# Substitutions in a minibinder against an ABC-type dipeptide transporter

The target is an ABC-type dipeptide transporter from Gammaproteobacteria.

Target sequence: MANDFEKNQQKTLHNDVLVAKDLTVYLPGPRPVELVKSLSFSVGKERVALVGESGSGKSLTARALMGLLPHPCEVRASQLTLGDQDLLTLRERQWNQLRGNRVSMVMQDPKHALNPSQPIGWQVEEPLRLHTRLGRKERQEKVLEMLNAVGLPDPKRLCKQYPHQLSGGMGQRVMLAIALINDPQWLIADEPTSALDFDMREQVLGLIERLVEQRNMGLIFD

Starting minibinder, 65 residues: DNPLAEEYLKYFKRPLKILFKNESPEYLKKQERELEKVYQDIVKKGIKDDEEIIKRFVKFFMAIQ

Every structure and binding outcome here comes from prediction, and nothing has been measured.

## Trial 1: M62D

M62D, in the binder's third helix, is predicted to diminish binding. Neither this variant nor the starting design can be placed reliably on the target, so contacts cannot explain the cost of trading methionine for a short, charged side chain. The starting design remains the incumbent.

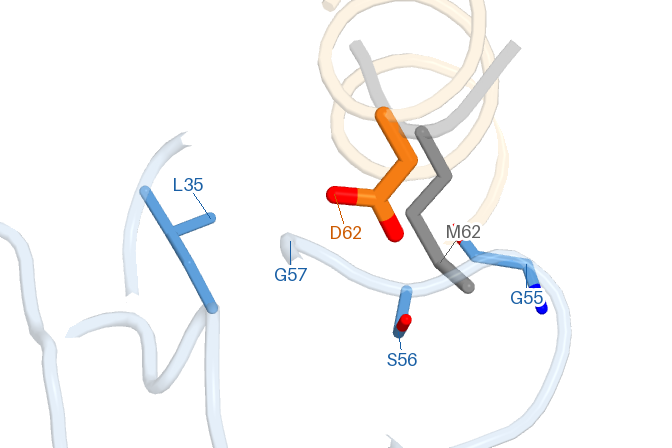
M62D near target L35, G55, S56 and G57, with the old binder laid onto the new pose, the old side chain gray, the new one orange and target residues blue. In every panel, a dashed line is a polar contact in that particular model; a bond that most other predictions lack is treated as absent in the text.

## Trial 2: K55R

With K55R, also in helix 3, the design is more likely to bind, by the model, and becomes the incumbent. It now has a credible pose, in which the arginine lies against target L35 and hydrogen-bonds to that residue's backbone and to target S56. The guanidinium group probably spans these partners better than lysine's amine can.

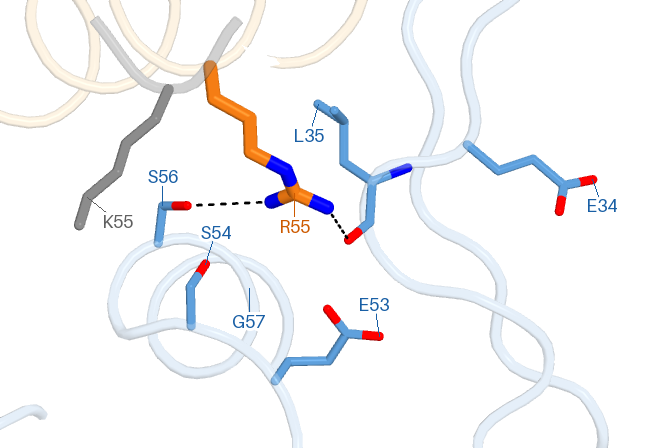
K55R beside target L35, S54 and S56.

## Trial 3: D50E

D50E is expected to enhance affinity and is carried forward. Either acid at this helix 3 position forms a salt bridge with target R31, a loop residue. Glutamate's extra methylene may let the charges meet with less strain, though the contacts themselves show no difference.

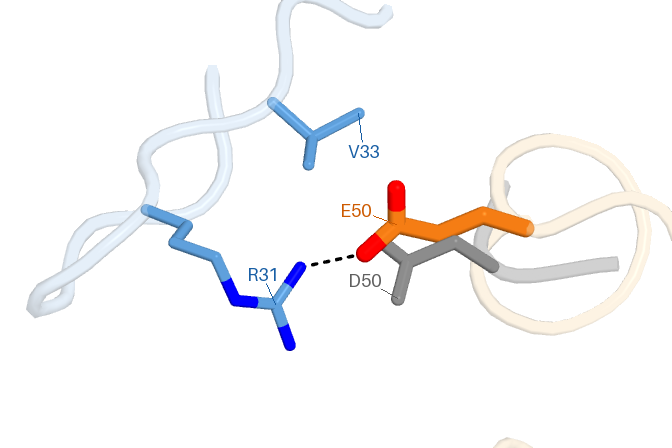
D50E with target R31 and V33.

## Trial 4: M62Q

The predicted effect of M62Q is strongly negative. In the incumbent, the methionine nestles among target S56, S59, L60, R63 and P70, mostly along a helix, and its backbone hydrogen-bonds to R63. With glutamine, the binder's placement becomes uncertain. Together with M62D, this suggests a need for a nonpolar side chain, and methionine stays.

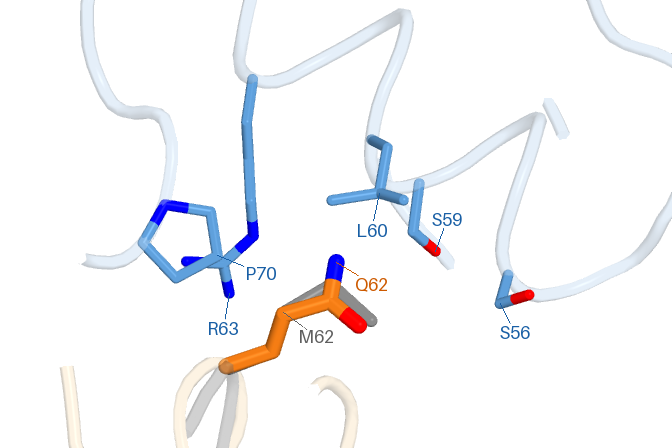
M62Q laid onto the earlier design's pose, among target S56, S59, L60, R63 and P70.

## Trial 5: I54V

I54V is predicted to boost binding and joins the incumbent. Valine touches the same hydrophobic strand residues as isoleucine: target L27, V33 and L35. The gains appear elsewhere along helix 3, where binder E50 and E51 now reach target V33 and binder V58 reaches target L35. Removing a carbon may let the helix settle closer.

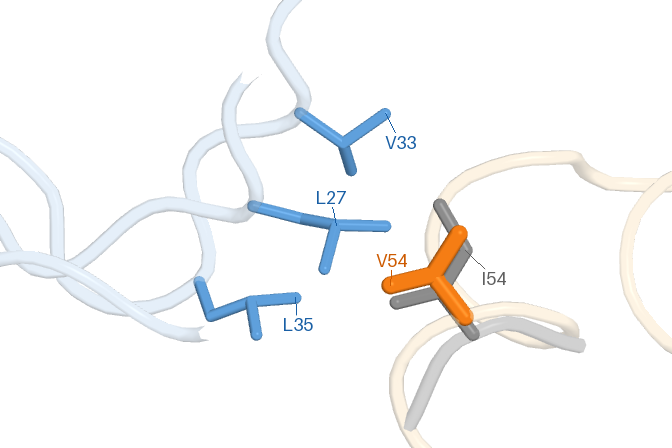
I54V against target L27, V33 and L35.

## Trial 6: Q65E

Q65E, at the binder's C terminus, leaves predicted affinity about the same. Glutamate keeps glutamine's contact with target P70 and adds hydrogen bonds to the backbone and side chain of target H71. The cost of drawing a charge out of water may offset them. The incumbent keeps glutamine.

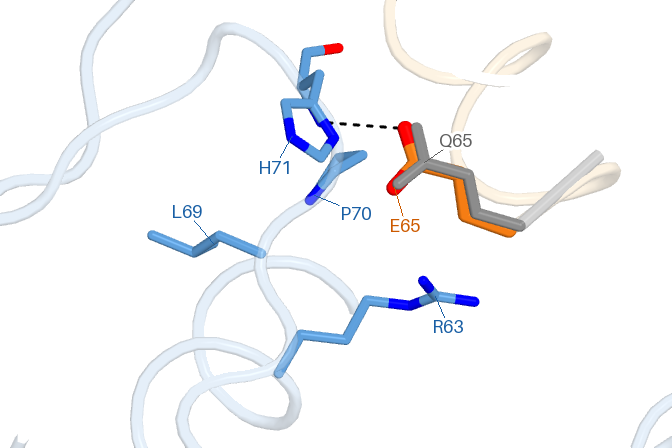
Q65E near target R63, P70 and H71.

## Trial 7: R55N

R55N is expected to reduce affinity sharply and is dropped. Asparagine still hydrogen-bonds to target S56, but loses arginine's bonds to target S54 and the L35 backbone, along with the packing against L35. It is presumably too short to reach them all. New contacts between binder helix 1 and target G29 and P30 do not compensate.

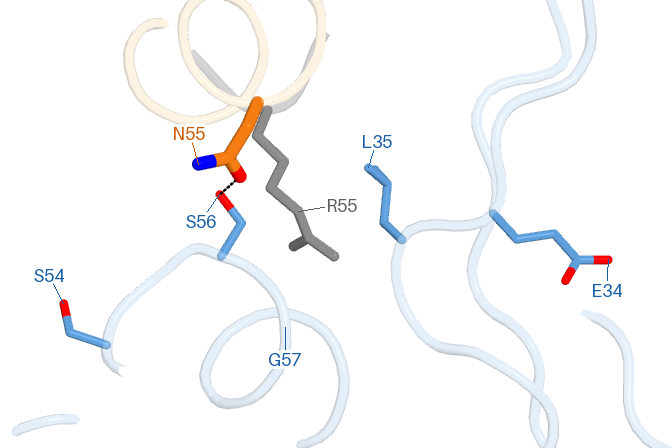
R55N beside target L35, S54 and S56.

## Trial 8: P15E

The predicted effect of P15E, in helix 1, is positive, and this variant becomes the incumbent. Glutamate preserves proline's contacts with target H71 and P72 and adds a hydrogen bond to H71. Binder E7 and Y8 also meet target P30, and binder Y11 hydrogen-bonds to the backbone of target G29. The new bonds may help, as may relieving the helix of a proline.

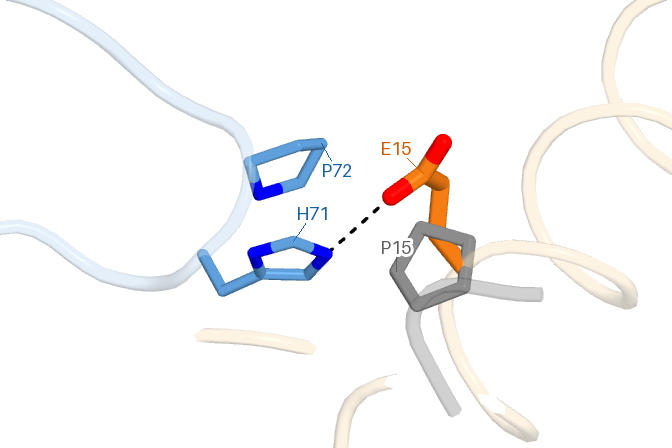
P15E with target H71 and P72.

## Trial 9: F61M

With F61M, the design is about as likely to bind as the incumbent, by the model. The phenylalanine in helix 3 rests on target H71 and P72, whereas methionine only grazes these residues and P70. The ring's packing therefore seems dispensable, but replacing it offers no advantage, and phenylalanine stays.

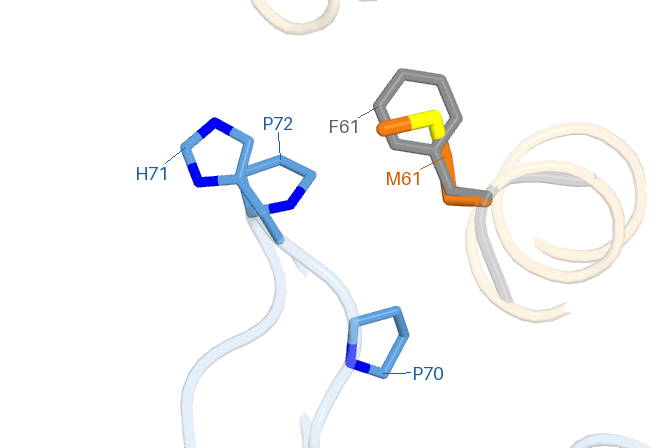
F61M near target P70, H71 and P72.

## Trial 10: E15D

E15D is predicted to diminish binding greatly, so glutamate is retained. Aspartate still touches target H71 and P72 and hydrogen-bonds to H71. However, binder E7 and Y8 lose target P30, and binder Y11 loses its bond to target G29. Holding H71 with a shorter side chain may shift helix 1 away from that other loop.

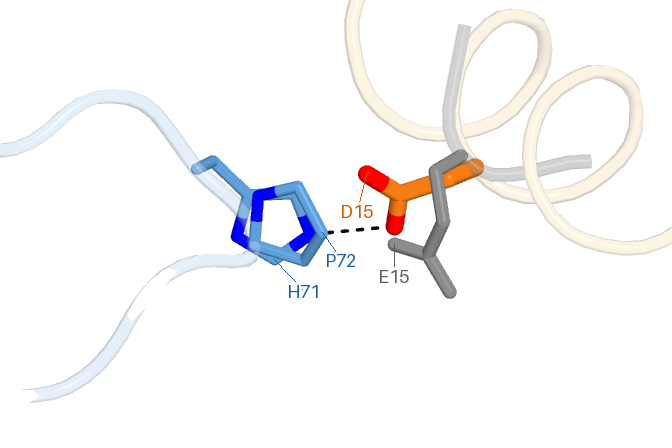
E15D beside target H71 and P72.

## Trial 11: V54L

V54L is expected to reduce affinity and is set aside. Of valine's target partners, leucine keeps L35 but loses L27 and V33. Helix 1 also rearranges its contacts, gaining some with target P28 and H71 while giving up others with target L27 and P30. The larger, differently branched side chain seems to alter how the binder sits.

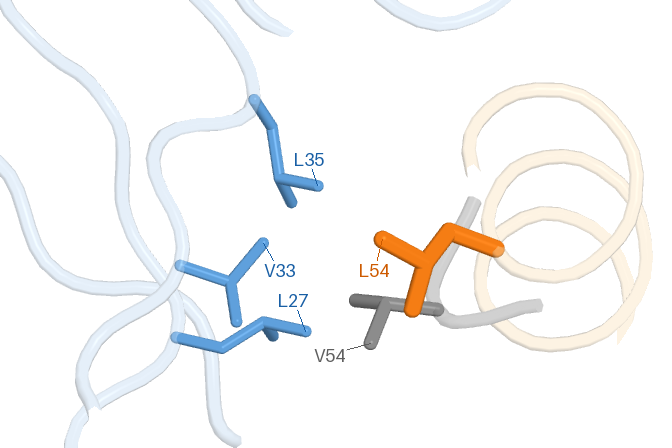
V54L with target L27, V33 and L35.

## Trial 12: E7L

The predicted effect of E7L is neutral, and the incumbent is unchanged. Leucine maintains this helix 1 position's contact with target P30 but cannot form glutamate's salt bridge to target R31. That bridge appears to add little, perhaps because binder E50 also pairs with the same arginine.

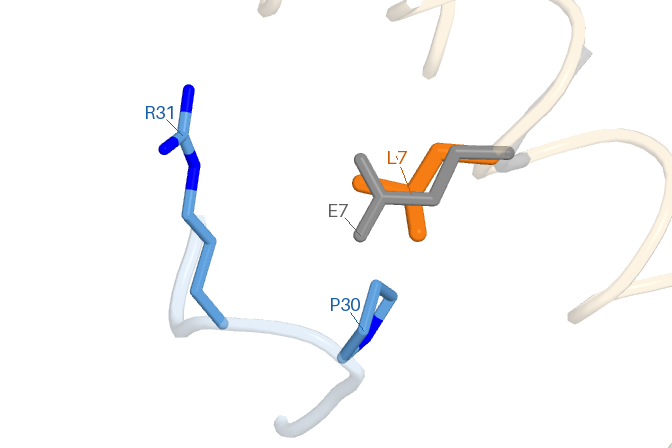
E7L beside target P30 and R31.

## Trial 13: V54M

V54M makes the design far less likely to bind, by the model. Methionine touches target L27 and V33 but misses L35, while binder Y8 loses target L27 and binder E50 loses target V33. Valine stays, and its lead over isoleucine, leucine and methionine suggests that these strands best accommodate a compact side chain.

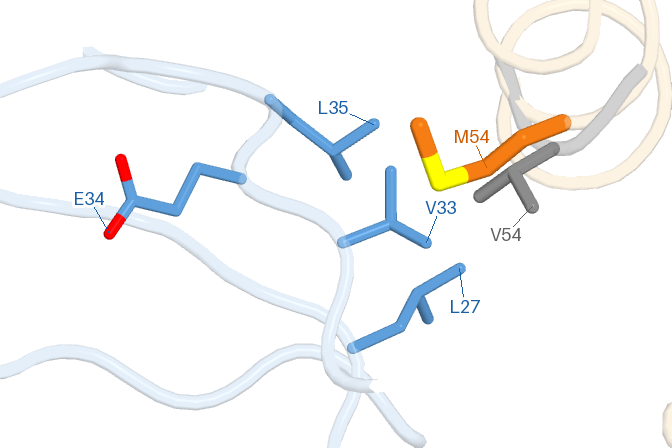
V54M with target L27, V33, E34 and L35.

## Trial 14: E50Y

E50Y is predicted to diminish binding and is not kept. Tyrosine lies against target R31 and V33 and hydrogen-bonds to the R31 backbone, but the salt bridge is gone. Binder L4 and Y8 gain contacts with that arginine, while binder Y11 loses its bond to target G29. The added contacts apparently cannot replace the charge pair.

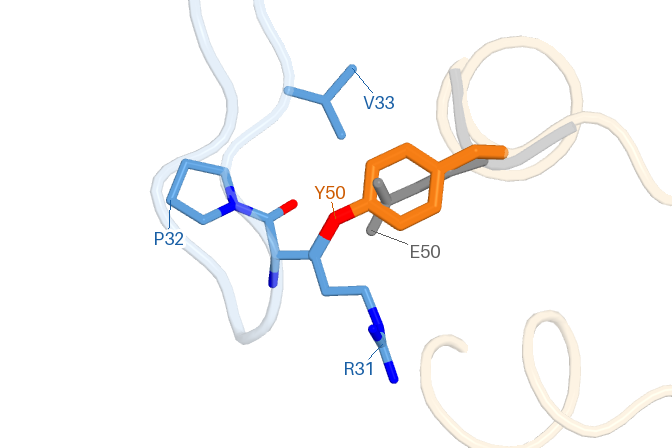
E50Y against target R31, P32 and V33.

## Trial 15: E50W

For E50W, the predicted effect is strongly negative. Tryptophan touches target R31 and V33 with neither glutamate's salt bridge nor tyrosine's hydrogen bond. Binder V54 also loses target L35, and binder Y11 its bond to target G29, so the bulky ring may disturb the wider fit. The incumbent keeps glutamate.

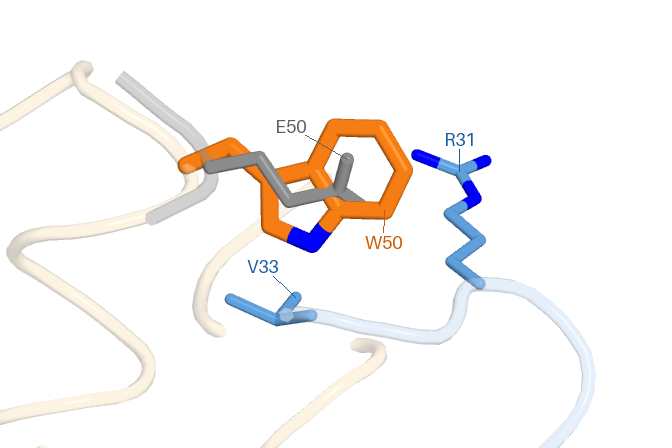
E50W against target R31 and V33.

## Trial 16: F12L

F12L is expected to leave affinity essentially unchanged. The phenylalanine in helix 1 spans target L27 and P72, whereas leucine reaches only P72, and binder F61 slips off target H71. These contacts seem to carry little weight, but with no gain the substitution is not adopted.

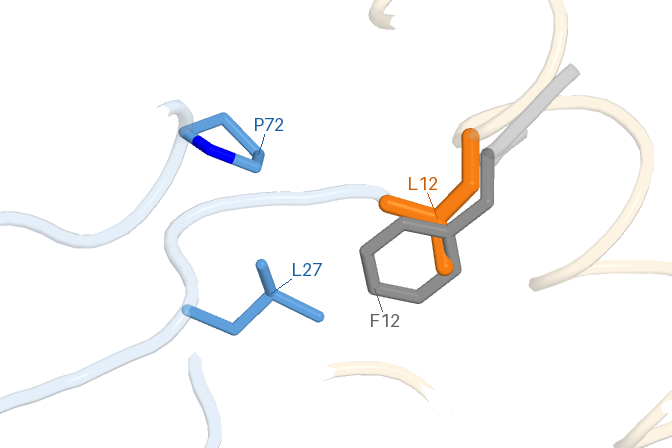
F12L with target L27 and P72.

## Trial 17: F12V

F12V is predicted neither to boost nor to diminish binding appreciably. Valine makes no lasting contact with the target, giving up both L27 and P72, and binder F61 again loses target H71. Phenylalanine stays, although its direct contacts look unnecessary.

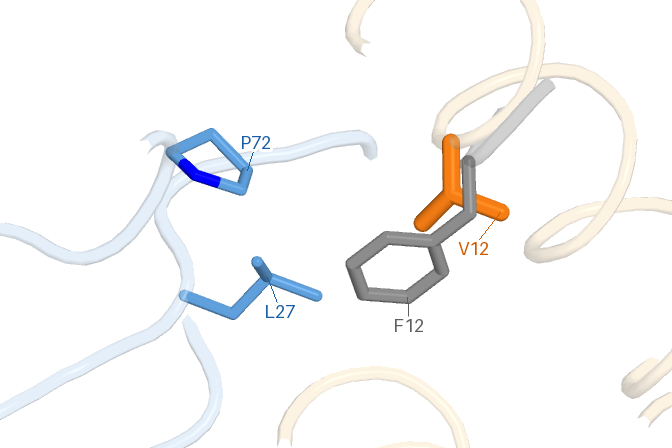
F12V with target L27 and P72.

## Trial 18: E15L

E15L is expected to reduce affinity severely, and the incumbent stands. Leucine's side chain cannot make glutamate's hydrogen bond to target H71, and the binder no longer docks convincingly. Taken with proline and aspartate, this suggests that the position needs both a polar tip and enough reach.

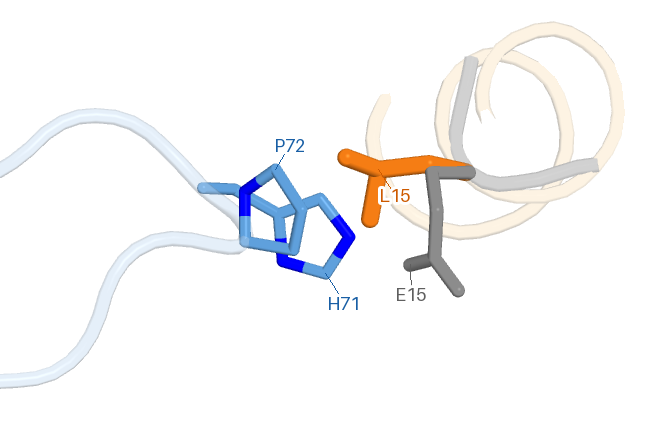
E15L laid onto the earlier design's pose, beside target H71 and P72.

## The final design: P15E+D50E+I54V+K55R

The best design of the series carries P15E+D50E+I54V+K55R. By the model, it is far more likely to bind than the starting design, and its interface, built on helices 1 and 3, is predicted with confidence.

Final sequence: DNPLAEEYLKYFKRELKILFKNESPEYLKKQERELEKVYQDIVKKGIKDEEEIVRRFVKFFMAIQ

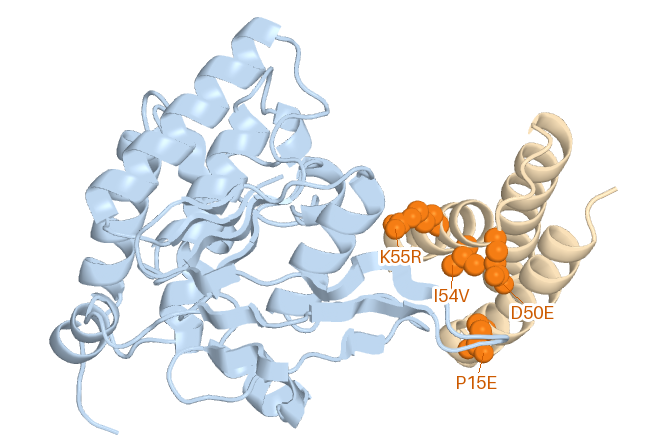
The whole final complex, with the target pale blue, the binder pale orange and the side chains that differ from the start as orange spheres.

## What this target wants from a binder

Along binder helix 3, the predictions favor a nonpolar center with long polar side chains beside it. A compact valine at 54 fits target L27, V33 and L35, and methionine at 62 covers the target helix around L60. Between them, binder V58 touches target L35, L60 and C73, though no trial tests it. Glutamate at 50 pairs with target R31, and arginine at 55 hydrogen-bonds to target S54, S56 and the L35 backbone.

On helix 1, the predictions favor glutamate at 15, which reaches target H71 while binder E7, Y8 and Y11 engage the target loop from G29 to R31. Binder positions 7, 12, 61 and 65 touch the target yet tolerate the single substitutions tried.

The predictions argue against aspartate or glutamine at 62, side chains larger than valine at 54, and aromatic rings at 50. They also disfavor proline or leucine at 15, and shorter polar side chains at 15, 50 or 55, even where a hydrogen bond or salt bridge survives.